Minibinder variants against a Micrococcales Nudix hydrolase domain

The target is a Nudix hydrolase domain-containing protein from Micrococcales, and the sequence here may be one domain of it.

Target sequence: MTASEQIVRTVADAPWLPPGGRAAVVRAEGVSCPEPASLVRLLVERDDAVFCVPRDGTGKRDLPTTRVEPGESGWAAARRVAGDVLGAPGDLTVVGYVRNTVRSGSGYPWPTPHAHFVVFRTGAVDVRVPGAWVPRAAPGDLVERHWWPLVG

The site is mostly loops, with a proline-rich stretch near the N-terminus and a cluster of basic side chains. The binder is a three-helix minibinder of 69 residues.

Starting design: DPYAEILETIAHMMKHYPGALGELQAMDRRVRREMAALGDPGERQRYLERFNAELYARYSQLAYEADDN

Predicted starting complex, target first:
Amino acid sequence: MTASEQIVRTVADAPWLPPGGRAAVVRAEGVSCPEPASLVRLLVERDDAVFCVPRDGTGKRDLPTTRVEPGESGWAAARRVAGDVLGAPGDLTVVGYVRNTVRSGSGYPWPTPHAHFVVFRTGAVDVRVPGAWVPRAAPGDLVERHWWPLVG
Amino acid sequence: DPYAEILETIAHMMKHYPGALGELQAMDRRVRREMAALGDPGERQRYLERFNAELYARYSQLAYEADDN
Repeated sequence: MTASEQIVRTVADAPWLPPGGRAAVVRAEGVSCPEPASLVRLLVERDDAVFCVPRDGTGKRDLPTTRVEPGESGWAAARRVAGDVLGAPGDLTVVGYVRNTVRSGSGYPWPTPHAHFVVFRTGAVDVRVPGAWVPRAAPGDLVERHWWPLVG
Repeated sequence: DPYAEILETIAHMMKHYPGALGELQAMDRRVRREMAALGDPGERQRYLERFNAELYARYSQLAYEADDN
């Protein structure tokens, strides 16, 4: 079976990337974690709601997230954040990713030409950290997140 | 050219983070002033490396505050 990937959004001249950088939001099924994996986000869902945590100092919400450490795979990082958030991480699958593309840039902290911020789904729902369950039907400002098309 | 890249990056940041425009304009003026005063290629390169590190530290903060990353 061939893995399927579909670009569902692109952002030219993305604000968070050096000049000329672009981002592609890719929905995926049946895929391995893309490489290099640089940051992972965890989709924990229940009753058509997604679990979100506050971003430091803003009150805004994000999926649980962590950077991929040197020498760590995207899968290992996903299991690590799942361990932090859940009592049992469950099976993890890739549901999509944001591919950032930057030609070159001294000082830019992520890999070039590509870096992937990967969204993993878990079957587990038993969260052990503070947060909120946000209904997909009433997502509020989550629709503004680059990764929202992957989960909403 | 690292200097040209820094100037382009500041301009890009000014375009996307207008709330920080005054600060970014000050950074632009500072790098231009310091580079005009430095003649030695080694000193210029070391200054640009330090400035770029400062610039990207600030860039990361602005992007995080705007929920862009």

At the start, binder helices 1 and 3 meet the target loop from Asp13 to Pro19. Helix 3 also reaches target Ser106 to Tyr108, and the binder's C-terminal tail lies by target Arg41, Arg55, Lys60 and Arg145. All structures and binding effects described here are computed, and none is measured.

1. Binding-wise, the E8F/H12I/N69W variant is predicted to be severely impaired. In the starting design, binder Glu8 rests on target Pro19, binder His12 hydrogen-bonds to target Asp13 and the backbone of Ala14 and Leu17, and the backbone of binder Asn69 bonds to target Arg41. The variant has no reliable modelled pose, and the loss cannot be assigned to any one of the three hydrophobic replacements.

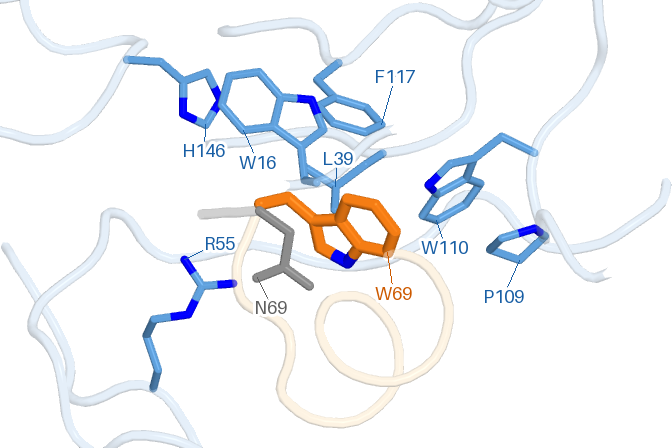
N69W, with the old side chain in gray, the new one in orange, and target residues including Trp16, Trp110 and Phe117 in blue. Throughout, dashed lines are the polar contacts of just the one model drawn; the text counts only contacts that most of the models share.

2. A63G is predicted to render the binder far less potent at binding than the starting design. Binder Ala63, in helix 3, sets its methyl group against target Trp16. Glycine removes that group and tends to loosen helices, and either effect could explain why no dependable pose emerges.

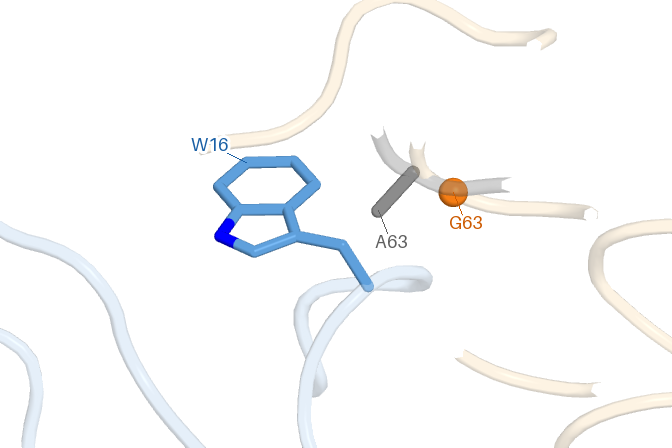
A63G beside target Trp16.

3. If you make E8D/Y17T/D68L, predicted binding goes down sharply. Binder Glu8, Tyr17 and Asp68 originally lie against target Pro19, Pro15 and Trp16, respectively. Shorter side chains at 8 and 17 may fail to reach the prolines, but the variant's placement is uncertain and the mutations are not separated.

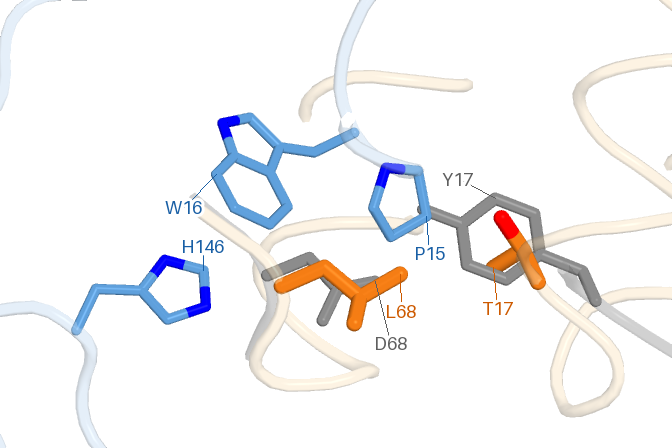
D68L and Y17T with target Pro15, Trp16 and His146.

4. The D67I variant is greatly impaired in modelled binding. Binder Asp67, in the tail, forms salt bridges with target Arg55, Lys60 and Arg145. Isoleucine gives no trustworthy pose, possibly because a bulky, branched hydrocarbon is a poor neighbor for these charged groups.

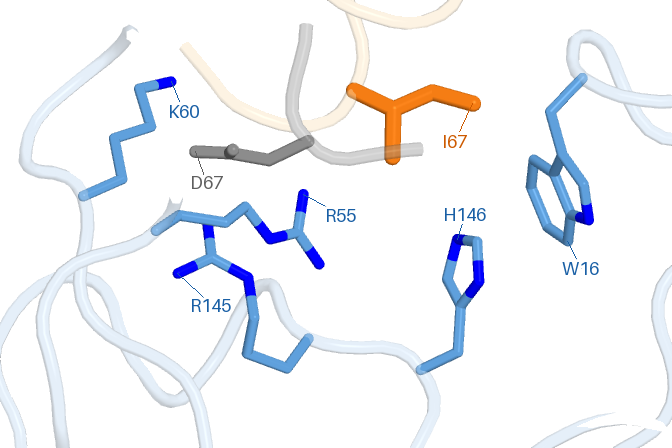
D67I with target Arg55, Lys60 and Arg145.

5. H12F is expected to make the binder much less potent than the starting design. The imidazole of binder His12, in helix 1, both packs against the target's Asp13 to Pro19 loop and hydrogen-bonds to it. Phenylalanine keeps a flat ring but has no nitrogens for those bonds, a likely reason that the variant cannot be placed with confidence.

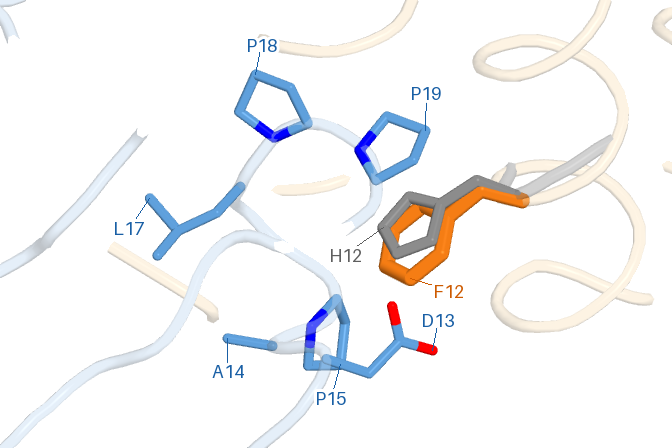
H12F laid onto the earlier design's pose, with target Asp13, Ala14, Leu17 and Pro19.

6. If you make Y59H, computed binding goes up substantially. Binder Tyr59, in helix 3, bonds to the backbone of target Pro15 and Leu17. Histidine keeps the Pro15 bond and still lies against target Trp16 and Leu17. Elsewhere, binder Glu5 gains a bond to target Ser106 and binder Tyr64 one to the target Lys60 backbone, while binder Asn52 and Tyr56 lose contacts. The smaller ring may seat more comfortably against the loop, though the contacts alone do not explain so large a gain. Y59H is carried forward.

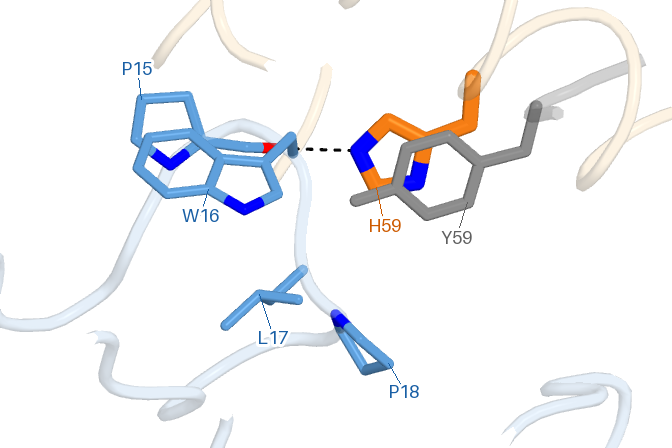
Y59H with target Pro15, Trp16, Leu17 and Pro18.

7. In predicted binding, the H12R/D67E/N69E variant is badly impaired relative to the best design so far. In that design, binder His12 bonds to the backbone of target Ala14, Pro15 and Leu17, binder Asp67 only grazes the target, and the backbone of binder Asn69 bonds to target Arg55. The variant has no credible pose. Arginine may be too long to replace the histidine, but the tail mutations could also contribute.

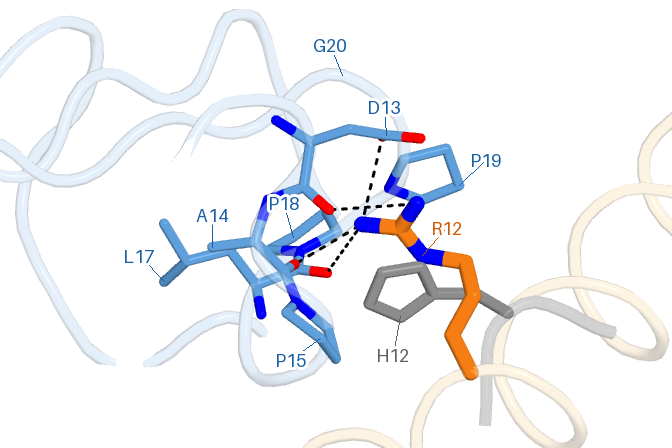
H12R with target Asp13, Ala14, Pro15 and Leu17.

8. D68H is predicted to leave the binder about as potent as the best design so far. Binder residue 68 bonds to target His146 through its own backbone, so the bond survives the exchange. The new ring adds packing against target Pro15 and Trp16 without evident benefit, and the binder keeps Asp68.

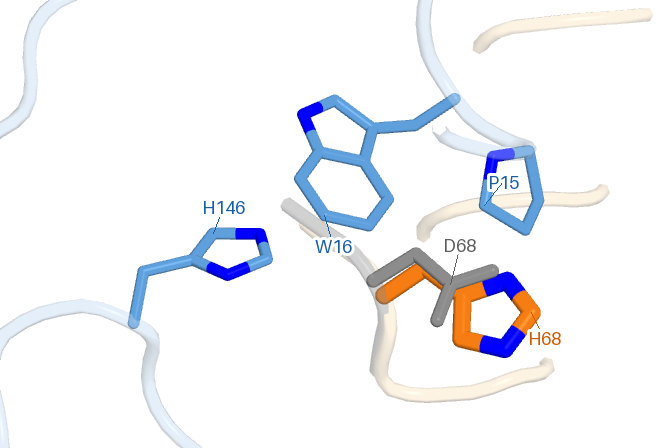
D68H with target Pro15, Trp16 and His146.

9. If you make E8R, modelled binding stays put. Binder Glu8 leans on target Pro19, which arginine only brushes. Binder Glu5 loses its bond to target Ser106, while binder Asp67 comes against target Lys60. Position 8 appears to accept a long side chain of either charge in this design, and the glutamate is retained.

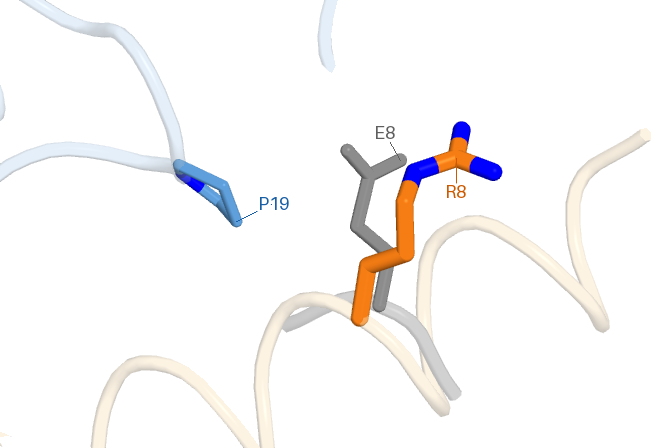
E8R beside target Pro19.

10. Binding-wise, the E5M variant is computed to be essentially unchanged. Binder Glu5, early in helix 1, hydrogen-bonds to target Ser104 and Ser106, whereas methionine finds no lasting contact. Those bonds may be worth little because water can satisfy the same groups. The mutation is not kept.

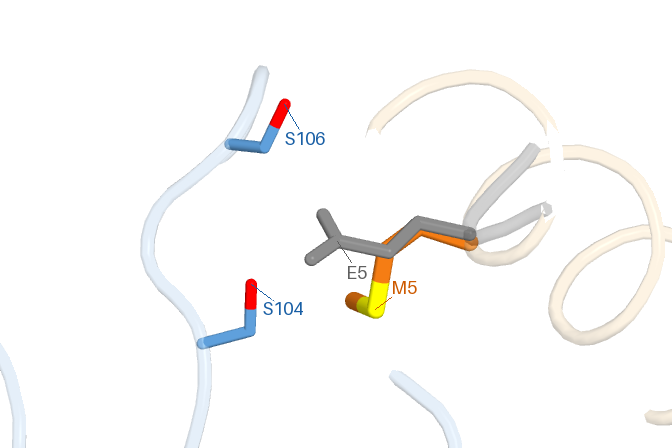
E5M with target Ser104 and Ser106.

11. E5Q is expected to leave binding potency level with the best design so far. Glutamine trades the glutamate's bonds to the two target serines for a bond to the Ser106 backbone and packing on that residue. The charge at binder position 5 again seems unimportant, and Glu5 stays.

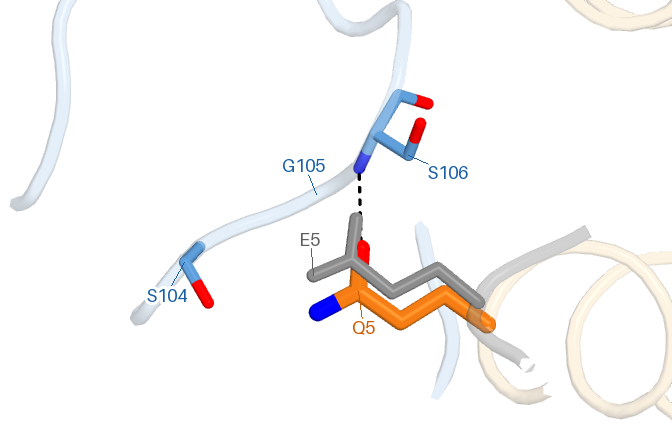
E5Q with target Ser104, Gly105 and Ser106.

12. If you make N69I, predicted binding goes up. Binder Asn69, the last residue, engages target Arg55 through its backbone only. Isoleucine keeps that bond, adds another from its backbone to target Arg41, and settles against target Trp16 and Phe117. Covering these aromatic rings with hydrocarbon plausibly drives the gain. Among other shifts, binder Glu8 gains a salt bridge to target Arg103, and binder Glu5 loses its bond to target Ser106. N69I is carried forward with Y59H.

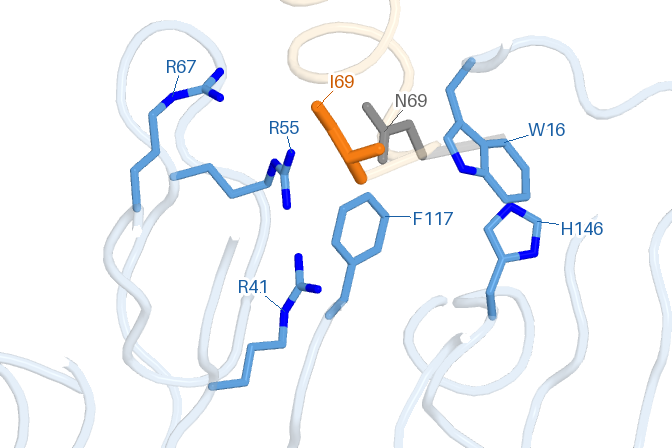
N69I with target Trp16, Arg41, Arg55 and Phe117.

13. The H12I variant is heavily impaired in computed binding. Tested alone this time, the mutation again yields no reliable pose. An isoleucine side chain cannot reproduce the bonds from binder His12 to the backbone of target Ala14, Pro15 and Leu17. Together with the phenylalanine result, this suggests that the loop needs a compact hydrogen-bonding partner here.

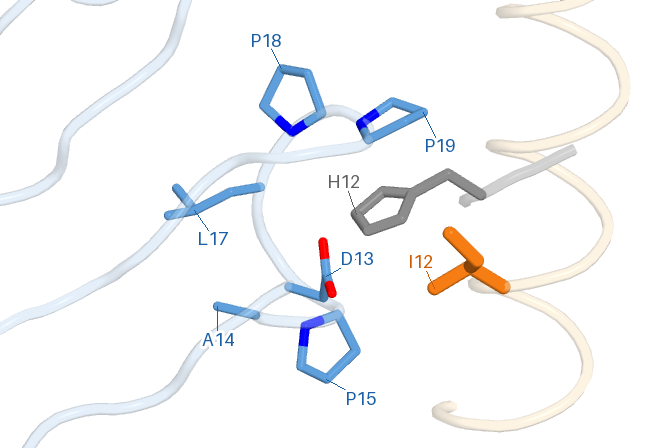
H12I with target Asp13, Ala14, Pro15 and Leu17.

14. E8L is predicted to render the binder less potent than the best design so far. Binder Glu8 now both touches target Pro19 and pairs with target Arg103. Leucine loses the salt bridge and scarcely reaches the proline, and a new bridge from binder Glu5 to that arginine apparently does not compensate. Since E8R is tolerated in an earlier design, length and polarity may matter more than one particular ion pair. The binder keeps Glu8.

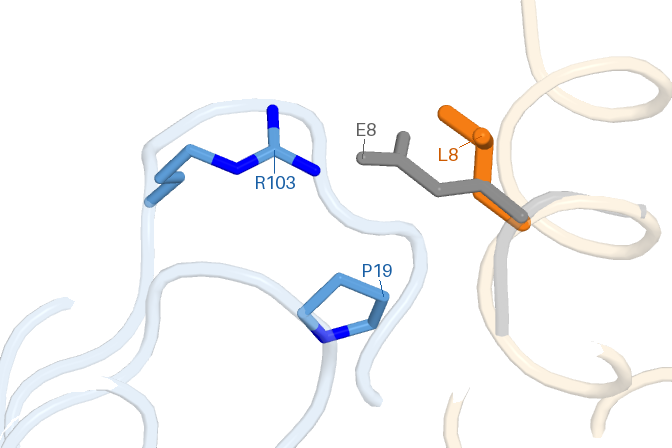
E8L with target Pro19 and Arg103.

15. If you make Y56M/S60M/D67G, modelled binding goes up. In helix 3, binder Tyr56 covers target Tyr108, Pro109 and Trp110, while binder Ser60 hardly meets the target. After the change, binder Met56 lies on target Gly107, and binder Met60 takes over the nonpolar rings of target Pro109 and Trp110. In the binder's tail, Gly67 gives up the aspartate's salt bridges to target Arg55 and Lys60 but bonds through its backbone to target Arg145. Flexible methionines and a more pliable tail may fit the surface better, though no single mutation can be credited. All three are carried forward.

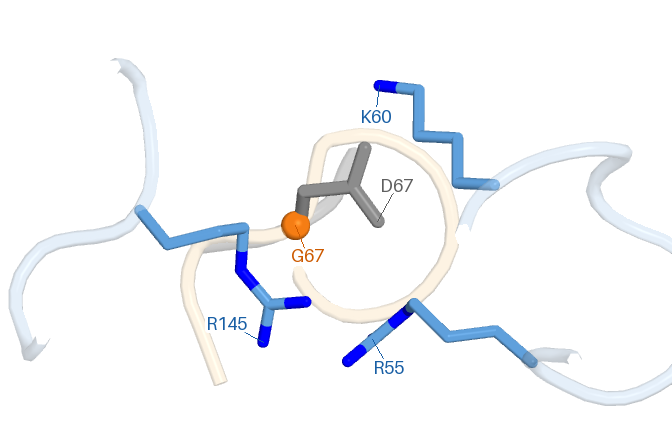
D67G with target Arg55, Lys60 and Arg145.

16. Binding-wise, the P2L/Q25E/D68H variant is predicted to be about the same. Binder Leu2 only skims target Ser106, and binder position 25, in helix 2, has no steady contact before or after. Binder His68 again touches target Pro15 and Trp16, and its backbone bonds to target Arg41 and His146. However, binder Ile69 loses its own bond to that arginine, so gains and losses may cancel. None of these mutations is kept.

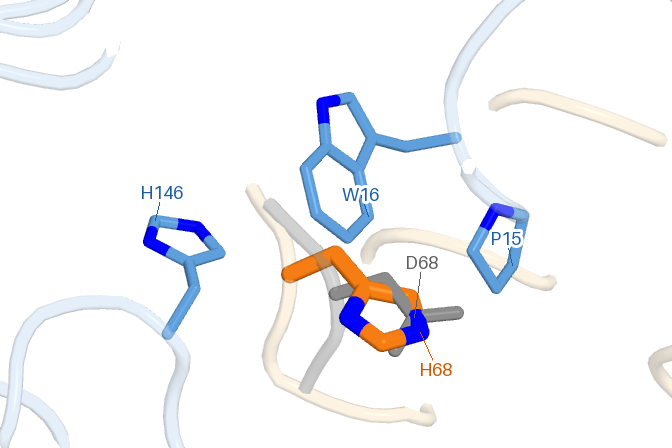
D68H beside target Pro15, Trp16 and His146.

17. I69D is expected to make the binder far less potent than the best design so far. Binder Ile69 nestles among target Trp16, Trp110 and Phe117. Aspartate stays against Trp16 and Phe117 and even forms salt bridges with target Arg55 and Arg67. The cost of stripping water from a carboxylate in these aromatic surroundings, along with the lost hydrocarbon packing, probably outweighs the new ion pairs.

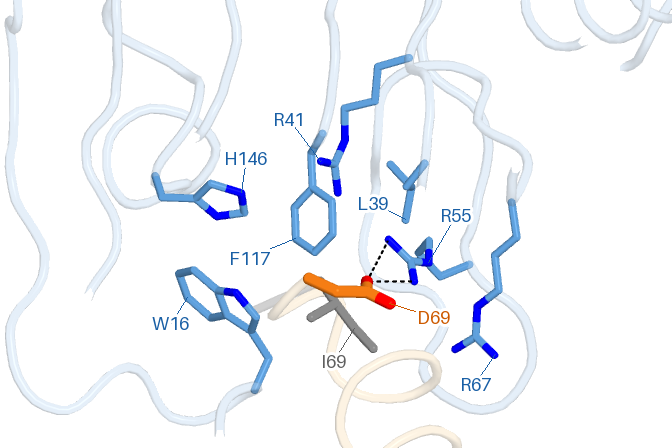
I69D with target Trp16, Arg55, Arg67 and Phe117.

18. If you make E5L/H16V/M60W, computed binding falls steeply. Binder position 5 remains marginal. Valine keeps the contact of binder His16 with target Pro15 but loses its hydrogen bonds to target Asp13. Binder Trp60 leaves target Pro109 and Trp110 for Leu39, Arg67 and Phe117. The pose shifts, and binder His12 also lets go of target Asp13. Lost polar anchoring, the bulk of tryptophan, or both may be responsible.

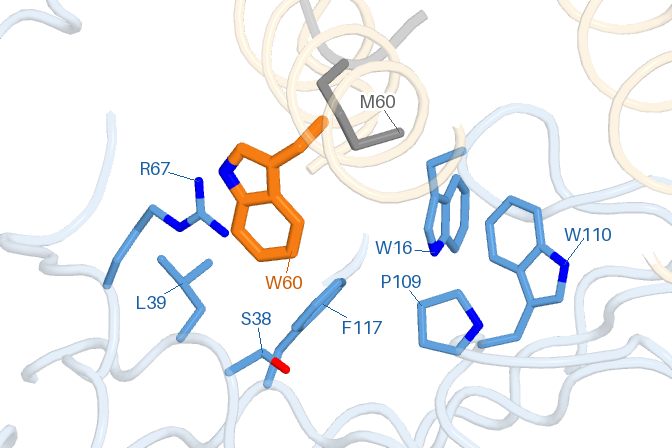
M60W with target Leu39, Arg67, Pro109, Trp110 and Phe117.

19. The E5Y variant is effectively unchanged in predicted binding. Binder Glu5 makes only glancing contact with target Ser106 in this design, whereas tyrosine lies against target Gly105 and Ser106. These small loop residues presumably offer a ring little surface to bury, and the mutation is not kept.

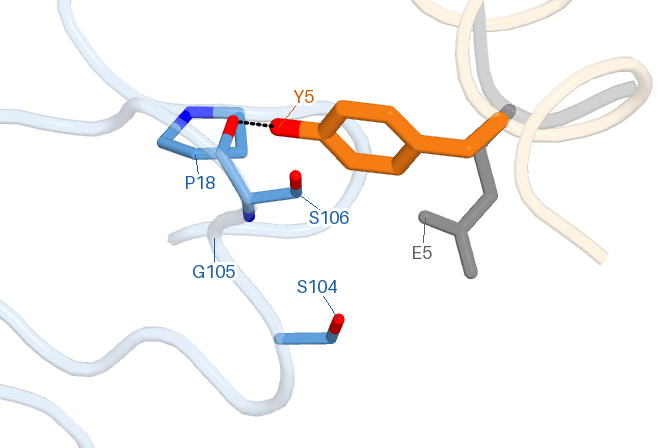
E5Y with target Pro18, Ser104, Gly105 and Ser106.

The best design overall is variant 15, which carries Y56M/Y59H/S60M/D67G/N69I and is predicted to bind far better than the starting design.

Final design: DPYAEILETIAHMMKHYPGALGELQAMDRRVRREMAALGDPGERQRYLERFNAELMARHMQLAYEAGDI

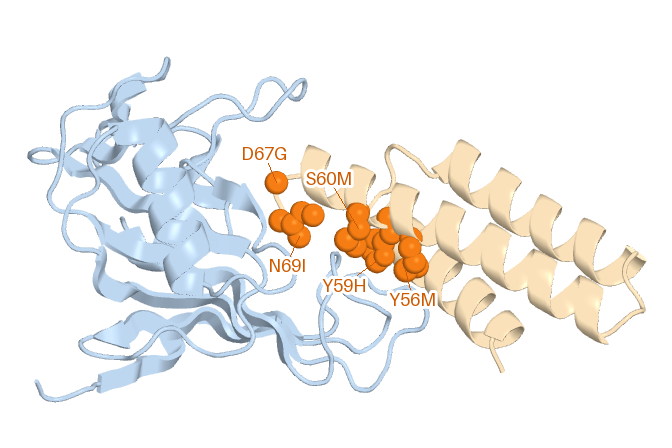
The whole final complex, with the target in pale blue, the binder in pale orange, and side chains that differ from the start as orange spheres.

Along the target's Asp13 to Pro19 loop, the predictions favor compact rings that can hydrogen-bond to exposed backbone. The evidence is strongest for binder His12 and His59. Binder Lys15 and His16 also engage target Asp13, though neither is tested alone. Alanine is favored over glycine at binder position 63, against target Trp16, and a long polar side chain suits binder position 8.

Toward the binder's C-terminus, the predictions favor an aliphatic side chain at 69, against target Trp16, Trp110 and Phe117, with the binder's backbone supplying hydrogen bonds to the nearby basic residues. Methionines at binder positions 56 and 60 and glycine at 67 are favored as a set. Binder position 5 tolerates varied side chains, and 68 accepts aspartate or histidine. The changes to avoid in the binder, by these predictions, are purely hydrophobic replacements for His12, leucine at 8, glycine at 63, isoleucine at 67, and aspartate at 69, even though it forms salt bridges there.